Scientist: The target is a multisensor hybrid histidine kinase from Cyanobacteriota, possibly just one domain of it. The site is a patch of loops and neighboring helices, and the binder is an antibody Fv with a heavy chain (HC) and a light chain (LC).

The target sequence is MQTKRILIIDDEETIQTVVQFGIKMAAGWEVFTASSGFEGIQAAQTAKPDAILLDVMMPDMDGIATFKELQSHSETEQIPVILLTAKAQTAEKRQFNDLGVSGVITKPFNSLDLPEQISRILHW

The starting design is VH: QVQLVQSGAEVKKPGSSVKVSCKASGGFFSDSNIHWVRQAPGQGLEYLGYIIVLIEEANYNEKFKGRVTITADKSTSTAYMELSSLRSEDTAVYYCARSVSSVDNPLMDYWGQGTMVTVSS VL: DVVMTQSPLSLPVTLGQPASISCRSSQSLQTSNGINLLYWFQQRPGQSPRRLIYKASNRDSGVPDRFSGSGSGTDFTLKISRVEAEDVGVYYCMQAYKSPLTFGQGTKLEIK

The predicted pose of the binder on its target:
């Protein structure tokens, strides 16, 4: 059994808590949290997670800016990024493919399902 | 040169809707976020929300959620703000302002000229 | 919502004298990395707002060096070292720490 290490970057502490609990309960994986894009980049460099769940709508440094910055550093460019977004439509997917993210998870989500969703997106 | 040009002034009746446009020039629109801010006559600035143009996802001030819709059309480099169920209190100048999805986010570094919306019976 | 409180709301100043505007937030605007997400705007009569200061203390390009921003956490100040006639207008602080973005009430600077 492989324990995965997940970083959640989301400015809502409630979402951080729900994701931590759900992933731990469902799969026993480690979850690191960050409350902003700036904090998230530092956490990715330090924790070196197996994947990043990245919220799109954050007030100063949004998820698009954070993703671009993660790709600009050799230490973090290899870490797969899955965006968390309210947009679930097919046109939305085309736009995300152009960015180069590994996948998208639509809000709202069931945090107990996250390990399965992550594994399917990343082929784990 | 970055420029945001807004649609002209509008006079509306209570209960109707208004849609204000904000056209970007200078070749930056796809990487921009467009914010909407209003100012009632003689009053301060009030934030309505914004859109990340690249992914067409908007976020709204909860005070206006349900009445405000923010959209963007990449093909015309134009963002829109629609306010429904207008009241006299919505009489204001409506501004668009840009930011960029980047580490050095130049938050509201360029503003449109403003659009006066007057709501009167 | 983060409440932004400016003082004074009206600021008559003699030409060539300094001016100081206070902005206080109902919660800290400082990120874990020490960045203060506080912005200052100037609105001259009849014009759109113009950004002067970003991230508490950084002056925008083209803004005269007589303008300076300082402060951290919950307390911030905009200073004008020598007020000029062109400085007449309303000054707003804004926080970008938490949605929705919120502005102070504005400080009207006038030449007396």
């Amino acid at each position: 059994m492989q324990t995965k290490r997940i970083l959640i970057i989301d400015d809502e502490e409630t979402i951080q808590t729900v994701v931590q609990f759900g992933i731990k309960m469902a799969a026993g994986w480690e979850v690191f949290t960050a409350s902003s894009g700036f904090e998230g980049i530092q956490a990715a460099q330090t924790a070196k997670p197996d994947a990043i769940l990245l919220d799109v709508m954050m007030p100063d440094m949004d998820g698009i800016a954070t993703f671009k910055e993660l790709q600009s550093h050799s230490e973090t460019e290899q870490i797969p990024v899955i965006l968390l977004t309210a947009k679930a439509q097919t046109a939305e997917k085309r736009q995300f493919n152009d960015l180069g993210v590994s996948g998208v998870i639509t809000k709202p989500f069931n945090s107990l399902d996250l390990p399965e969703q992550i594994s399917r997106i990343l082929h784990w | 040169q970055v420029q945001l040009v807004q649609s002209g002034a509008e006079v509306k009746k209570p209960g109707s809707s208004v849609k204000v446009s904000c056209k970007a020039s200078g070749g930056f629109f796809s990487d921009s976020n467009i914010h909407w801010v209003r100012q009632a006559p003689g009053q301060g600035l009030e934030y309505l929300g914004y859109i990340i143009v690249l992914i067409e996802e908007a976020n709204y001030n909860e005070k206006f959620k349900g009445r405000v819709t923010i959209t963007a059309d990449k093909s015309t480099s134009t963002a829109y703000m629609e306010l429904s169920s207008l009241r006299s209190e919505d009489t204001a100048v409506y501004y668009c302002a840009r930011s960029v999805s980047s580490v050095d986010n130049p938050l509201m570094d360029y503003w449109g000229q403003g659009t006066m919306v007057t709501v009167s019976s | 919502d983060v409440v932004m409180t400016q003082s004074p709301l009206s600021l008559p100043v003699t030409l060539g004298q300094p001016a100081s505007i206070s902005c206080r937030s109902s919660q800290s605007l400082q990120t874990s990395n020490g960045i203060n997400l506080l912005y200052w705007f100037q609105q001259r009569p009849g014009q759109s707002p113009r950004r002067l200061i970003y991230k508490a203390s950084n002056r925008d390009s083209g803004v005269p060096d007589r303008f300076s921003g300082s402060g951290s956490g919950t307390d911030f100040t905009l200073k004008i070292s020598r007020v000029e006639a062109e400085d007449v207008g309303v000054y707003y602080c804004m926080q970008a720490y938490k949605s929705p973005l919120t502005f102070g009430q504005g400080t009207k600077l006038e030449i007396k």

How do they meet?

Colleague: Every structure and binding outcome here is a prediction from modeled complexes, with nothing measured. Numbering is sequential along each chain, not by an antibody scheme, and residues without HC or LC belong to the target.

CDR-H2 covers a hydrophobic patch formed by target Val56, Met57, Phe96 and Leu99, while CDR-L1 rests against Phe38. Between them, HC Asn33 and HC Ser101 hydrogen-bond to Asp62, and LC Tyr39 to Asp60. Each round is compared with the parent, the best design so far.

Scientist: Round one changes HC Tyr50 to Met in CDR-H2 and HC Val103 to Pro in CDR-H3. The tyrosine lies against target Met57, the valine against Met61 and Glu69. What happens?

Colleague: The pair scores above the start and becomes the parent. HC Met50 still meets Met57, and HC Pro103 keeps only Met61. HC Asn105 loses its hydrogen bond to the Asp60 backbone, but CDR-L1 gains contact with Phe38 and Asp60. Proline may stiffen its loop, and flexible methionine may fit Met57 well, though neither can be credited alone.

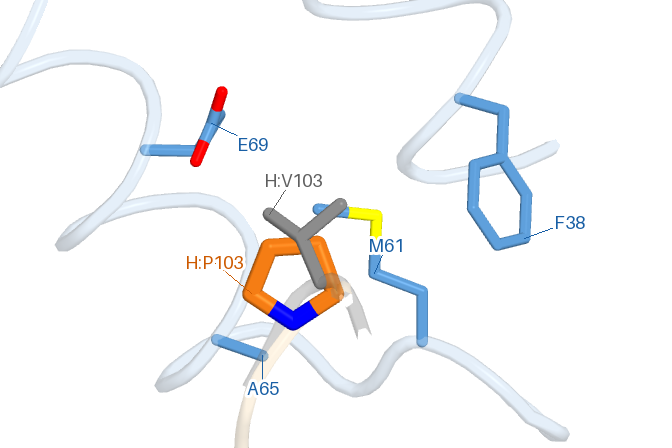
HC Val103 to Pro, with the old side chain gray, the new one orange, and target Phe38, Met61, Ala65 and Glu69 blue. Throughout, dashed lines are the polar contacts of just the one model drawn; the description keeps to bonds found in a majority of the models.

Scientist: What about HC Phe28 to Thr with LC Tyr97 to Arg? The phenylalanine, in CDR-H1, has no stable contact with the target, and the tyrosine, in CDR-L3, grazes Pro59.

Colleague: That comes out behind in the prediction. HC Thr28 stays off the target, and LC Arg97 only brushes Ser35 and Pro59. LC Asn33 loses its hydrogen bond to the Phe38 backbone, and LC packing against Asp60 thins, so the harm may be indirect.

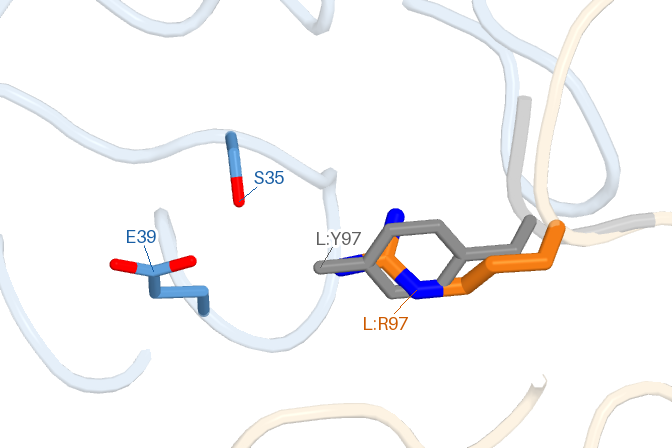
LC Tyr97 to Arg, near target Ser35 and Glu39.

Scientist: Next are HC Asp31 to Tyr in CDR-H1 and LC Ser99 to Gly in CDR-L3. The aspartate forms a salt bridge with target Lys68, and the serine just reaches Asp11 and Pro59.

Colleague: This scores far below the parent. HC Tyr31 merely skims Lys68, and LC Gly99 skims Pro59. Losing the charge pair could matter, as could a loop loosened by glycine, but their shares can't be separated.

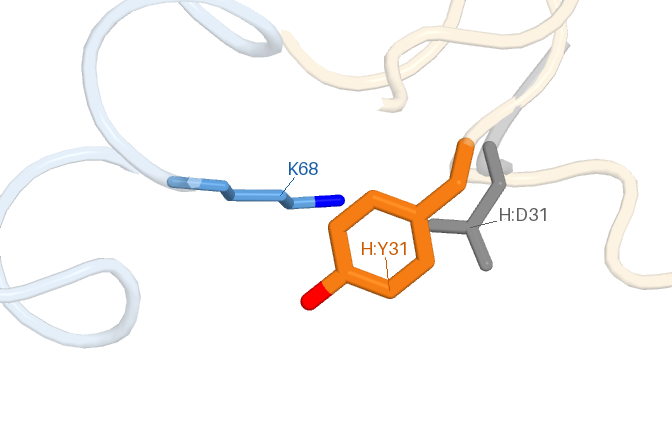
HC Asp31 to Tyr, beside target Lys68.

Scientist: And HC Asn33 to Tyr with LC Asn33 to Met? From CDR-H1 and CDR-L1, they hydrogen-bond to target Asp62 and the Phe38 backbone, respectively.

Colleague: The prediction puts that far behind. No reliable binding arrangement emerges, so there are no new contacts to describe. Methionine's side chain cannot donate a hydrogen bond, and tyrosine may be too bulky beside Asp62. Either could be responsible.

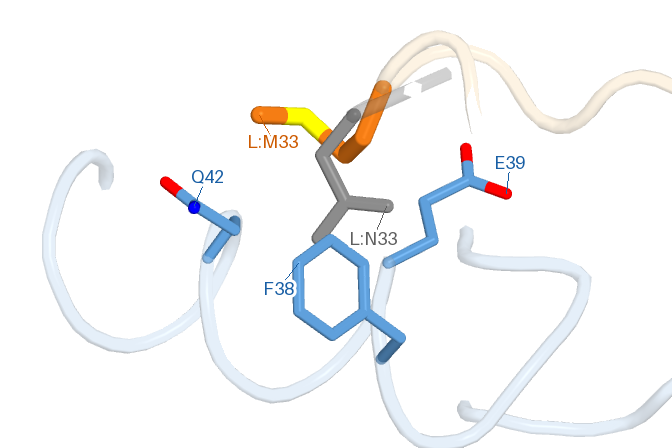
LC Asn33 to Met, with target Phe38, Glu39 and Gln42.

Scientist: Round five changes HC Leu107 to Asp and HC Met108 to Phe, both in CDR-H3. The leucine lightly contacts target Asp60, while the methionine has no lasting target partner.

Colleague: It scores far below the parent. HC Asp107 puts a negative charge close to Asp60, making repulsion a likely cause. HC Phe108 stays off the target, though its bulk might disturb the loop's base. CDR-L1 also trades hydrogen bonds with Phe38 and Glu39 for bonding to Gln42.

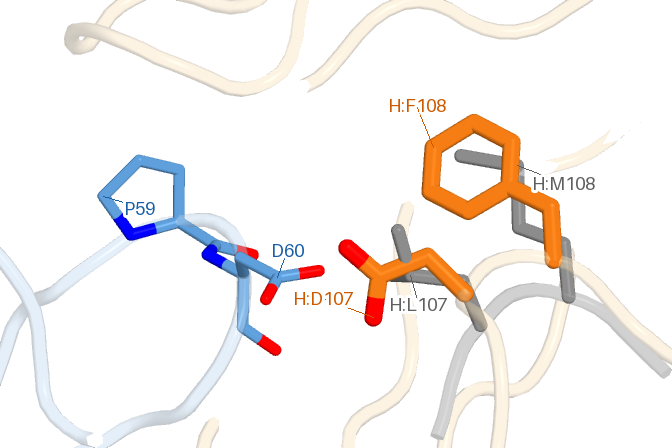
HC Leu107 to Asp and HC Met108 to Phe, near target Pro59 and Asp60.

Scientist: How does HC Phe28 to Thr fare alone, at that position away from the contacts?

Colleague: It comes out about level, and the parent stays. The threonine doesn't engage the target either, and HC Glu57 loses packing against Thr85 at no evident cost. That points suspicion for round two toward the arginine.

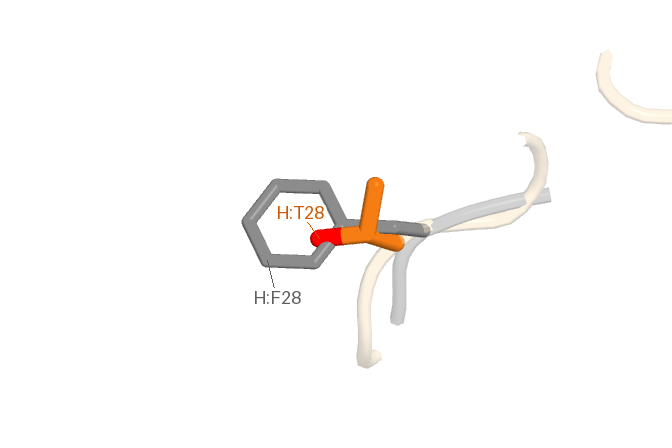
HC Phe28 to Thr, with no target residue close enough to draw.

Scientist: Now HC Ile52 to Leu in CDR-H2, with HC Pro103 to Val. The isoleucine nestles against target Val56, Met57 and Asp62, and the proline against Met61.

Colleague: Together they score below the parent. HC Leu52 exchanges Val56 for Ile64. HC Val103 regains Glu69 and the HC Asn105 hydrogen bond returns, while the LC loses some packing against Phe38 and Asp60. This largely reverses round one's contact changes, suggesting proline helps seat the LC, though leucine's different branching may also cost something.

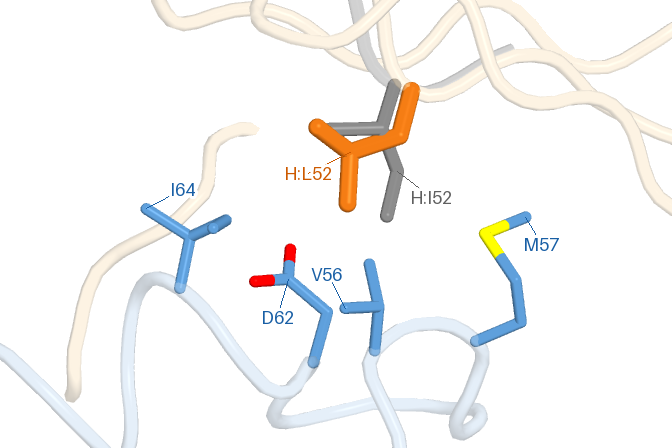
HC Ile52 to Leu, among target Val56, Met57, Asp62 and Ile64.

Scientist: What does LC Tyr97 to Arg do by itself, given the tyrosine's faint contact with target Pro59?

Colleague: It comes out behind in the prediction. LC Arg97 hydrogen-bonds to Ser35, and LC Lys98 to the Asp11 backbone. However, LC Leu37 leaves Phe38, and LC Tyr39 and LC Ala96 stop packing against Asp60. The aromatic ring probably supports neighbors whose packing is worth more than the new bonds.

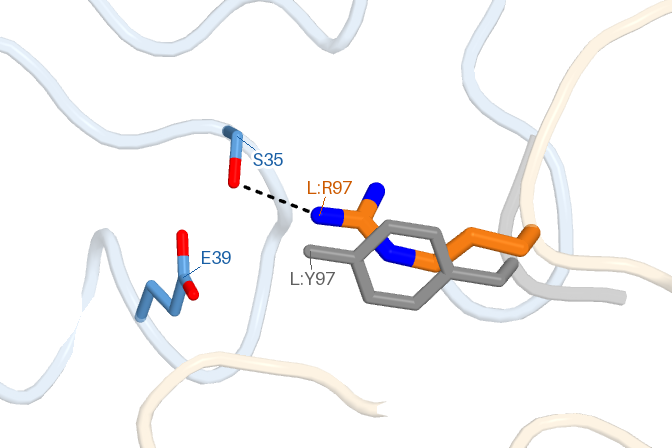
LC Tyr97 to Arg, with target Ser35 and Glu39.

Scientist: Round nine pairs HC Ser99 to Leu with LC Tyr97 to Arg. That CDR-H3 serine has no persistent target contact, and the tyrosine grazes Pro59.

Colleague: The combination scores below the parent. HC Leu99 finds no target partner, and LC Arg97 brushes Ser35 and Pro59. Some packing appears at Ile64 and Phe38, but hydrogen bonds from HC Ser101 to Asp62 and from the LC Ser32 backbone to Glu39 disappear. Leucine doesn't rescue the arginine, and its own effect is unclear.

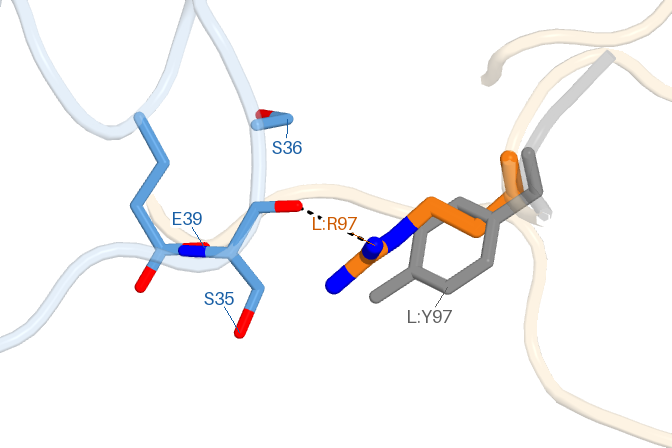
LC Tyr97 to Arg, near target Ser35, Ser36 and Glu39.

Scientist: What about HC Pro106 to Thr? This CDR-H3 proline sits against target Asp60.

Colleague: It comes out ahead in the prediction and is carried forward. HC Thr106 has no stable target contact, HC Pro103 leaves Met61, and the salt bridge from HC Asp31 to Lys68 goes, so that bridge seems dispensable here. The contacts don't explain the gain.

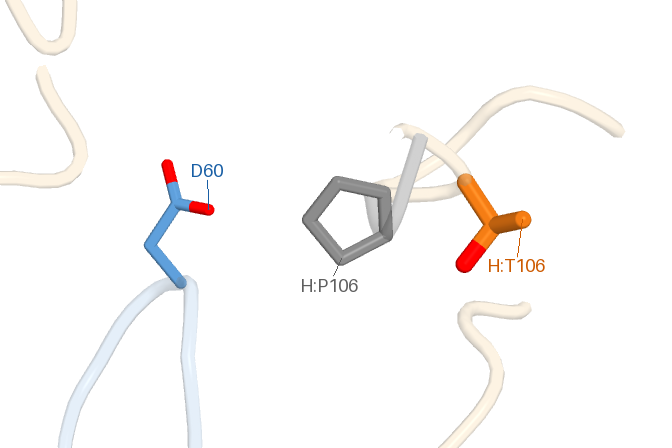
HC Pro106 to Thr, beside target Asp60.

Scientist: Then come LC Lys98 to Tyr and LC Ser99 to Tyr in CDR-L3. Both old residues skim target Pro59, and the serine also skims Asp11.

Colleague: This scores above the parent, and both mutations are kept. LC Tyr98 still only grazes Pro59, but LC Tyr99 lies across Met57, Met58 and Pro59. A broad ring plausibly covers nonpolar surface that serine is too small to reach.

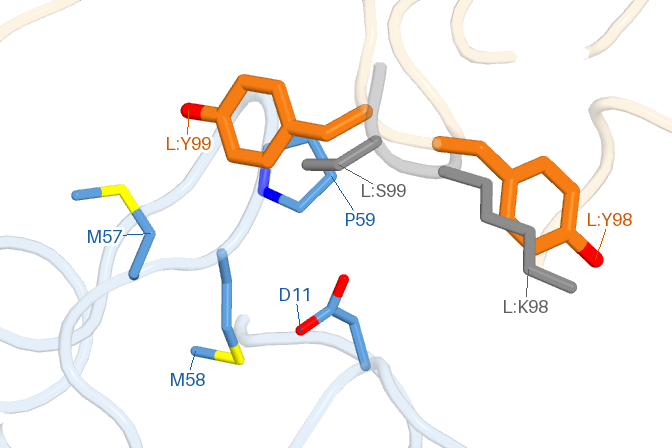
LC Ser99 to Tyr and LC Lys98 to Tyr, with target Asp11, Met57, Met58 and Pro59.

Scientist: And LC Tyr99 to Ser alone, where the ring contacts target Met57, Met58 and Pro59?

Colleague: The prediction places it behind. Serine makes only glancing contact with Asp11 and Pro59, and new packing of HC Leu107 against Asp60 doesn't compensate. Since LC Tyr98 remains, this isolates a benefit from LC Tyr99.

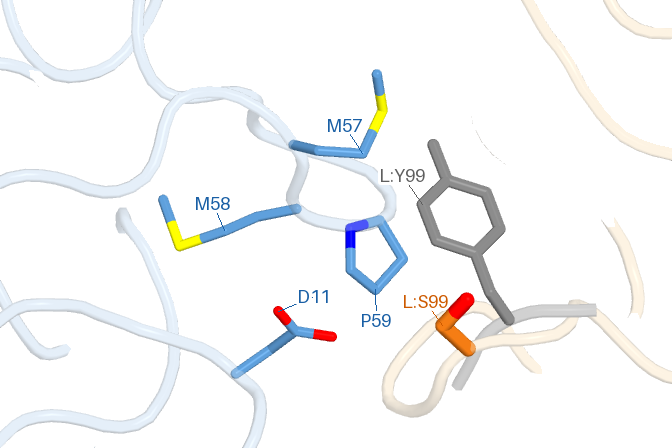
LC Tyr99 to Ser, facing target Asp11, Met57, Met58 and Pro59.

Scientist: Round thirteen changes HC Ile55 to Glu. In CDR-H2, the isoleucine rests against target Val56 and Phe96.

Colleague: It scores far below the parent, and the model finds no dependable placement for the binder. A carboxylate is probably too costly to strip of water and bury against those hydrophobic residues.

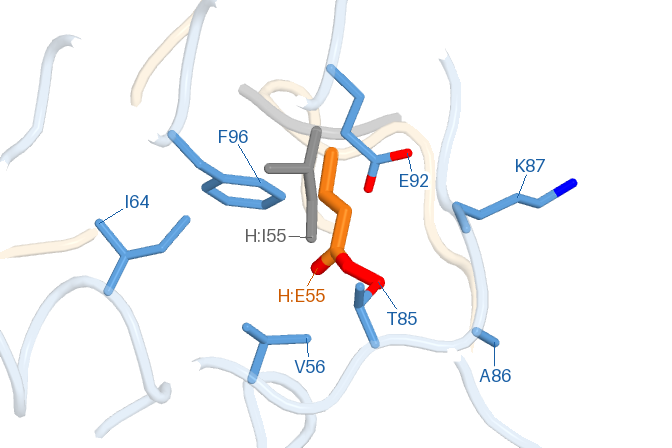
HC Ile55 to Glu, with target residues including Val56, Ile64, Lys87, Glu92 and Phe96.

Scientist: How about LC Leu37 to Lys with LC Tyr99 to Asn? The CDR-L1 leucine contacts target Phe38 and Asp60, and the tyrosine spans Met57 through Pro59.

Colleague: They come out far behind in the prediction. LC Lys37 keeps the same partners, with no salt bridge to Asp60 appearing. LC Asn99 holds only Pro59, and HC Leu54 loses Ile64. Uncovering the methionines likely hurts, as with serine, and a charge beside Phe38 may add to it.

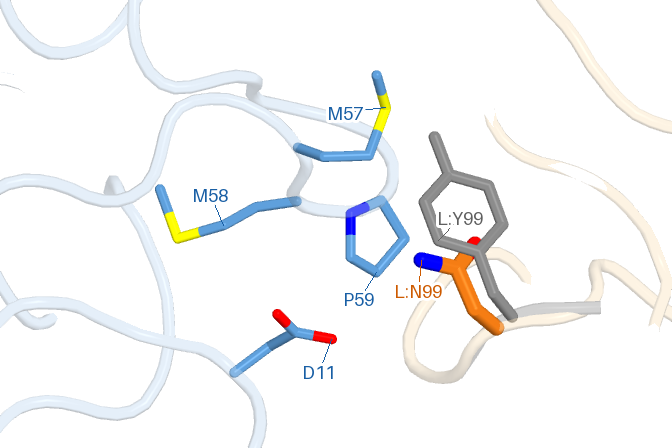
LC Tyr99 to Asn, near target Asp11, Met57, Met58 and Pro59.

Scientist: What happens with HC Ala58 to Gly? That CDR-H2 alanine just brushes target Met57.

Colleague: It scores about even with the parent, which is retained. Glycine brushes Met57 too, suggesting the methyl group contributes little.

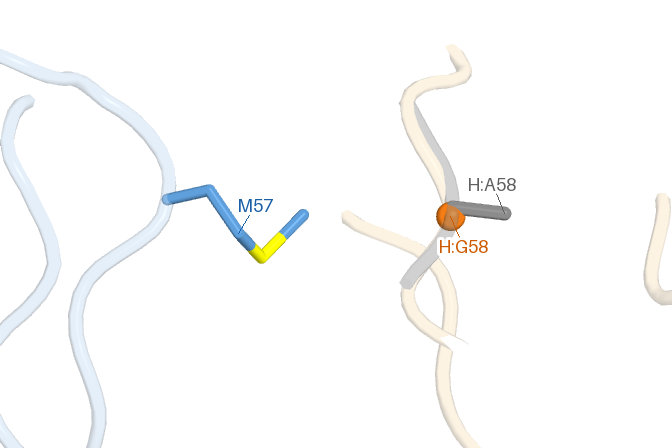
HC Ala58 to Gly, beside target Met57.

Scientist: Which design is best overall?

Colleague: The one from round eleven, which scores far above the start and has a confidently predicted interface. It carries HC Tyr50 to Met, HC Val103 to Pro, HC Pro106 to Thr, LC Lys98 to Tyr and LC Ser99 to Tyr.

Its sequence is VH: QVQLVQSGAEVKKPGSSVKVSCKASGGFFSDSNIHWVRQAPGQGLEYLGMIIVLIEEANYNEKFKGRVTITADKSTSTAYMELSSLRSEDTAVYYCARSVSSPDNTLMDYWGQGTMVTVSS VL: DVVMTQSPLSLPVTLGQPASISCRSSQSLQTSNGINLLYWFQQRPGQSPRRLIYKASNRDSGVPDRFSGSGSGTDFTLKISRVEAEDVGVYYCMQAYYYPLTFGQGTKLEIK

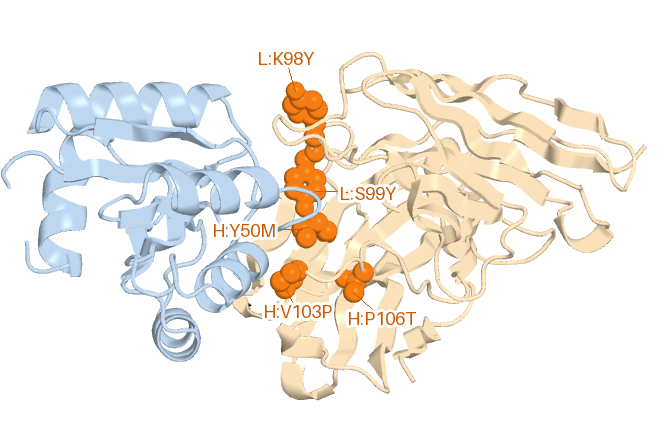
The whole final complex, with the target pale blue, the binder pale orange, and side chains that differ from the start as orange spheres.

Scientist: So what does this target want from a binder?

Colleague: The predictions favor nonpolar cover from target Val56 through Pro59 and on the nearby helices, supplied by HC Met50, HC Ile52, HC Leu54, HC Ile55 and the ring of LC Tyr99. LC Ile35 and LC Leu37 do the same for Phe38.

They also favor neutral hydrogen-bond donors facing the target's acids: HC Asn33 and HC Ser101 at Asp62, LC Tyr39 at Asp60, and LC Ser32 at Glu39. HC Glu57 bonds to Thr85 and the Ala86 backbone, and LC Asn33 to the Phe38 backbone. Just outside the main contacts, HC Thr106 and LC Tyr97 are preferred.

The predictions argue against negative charge at the hydrophobic patch, arginine at LC 97 and small side chains at LC 99. Less certainly, because those mutations come in pairs, they disfavor an acid beside Asp60 and larger replacements for the hydrogen-bonding asparagines.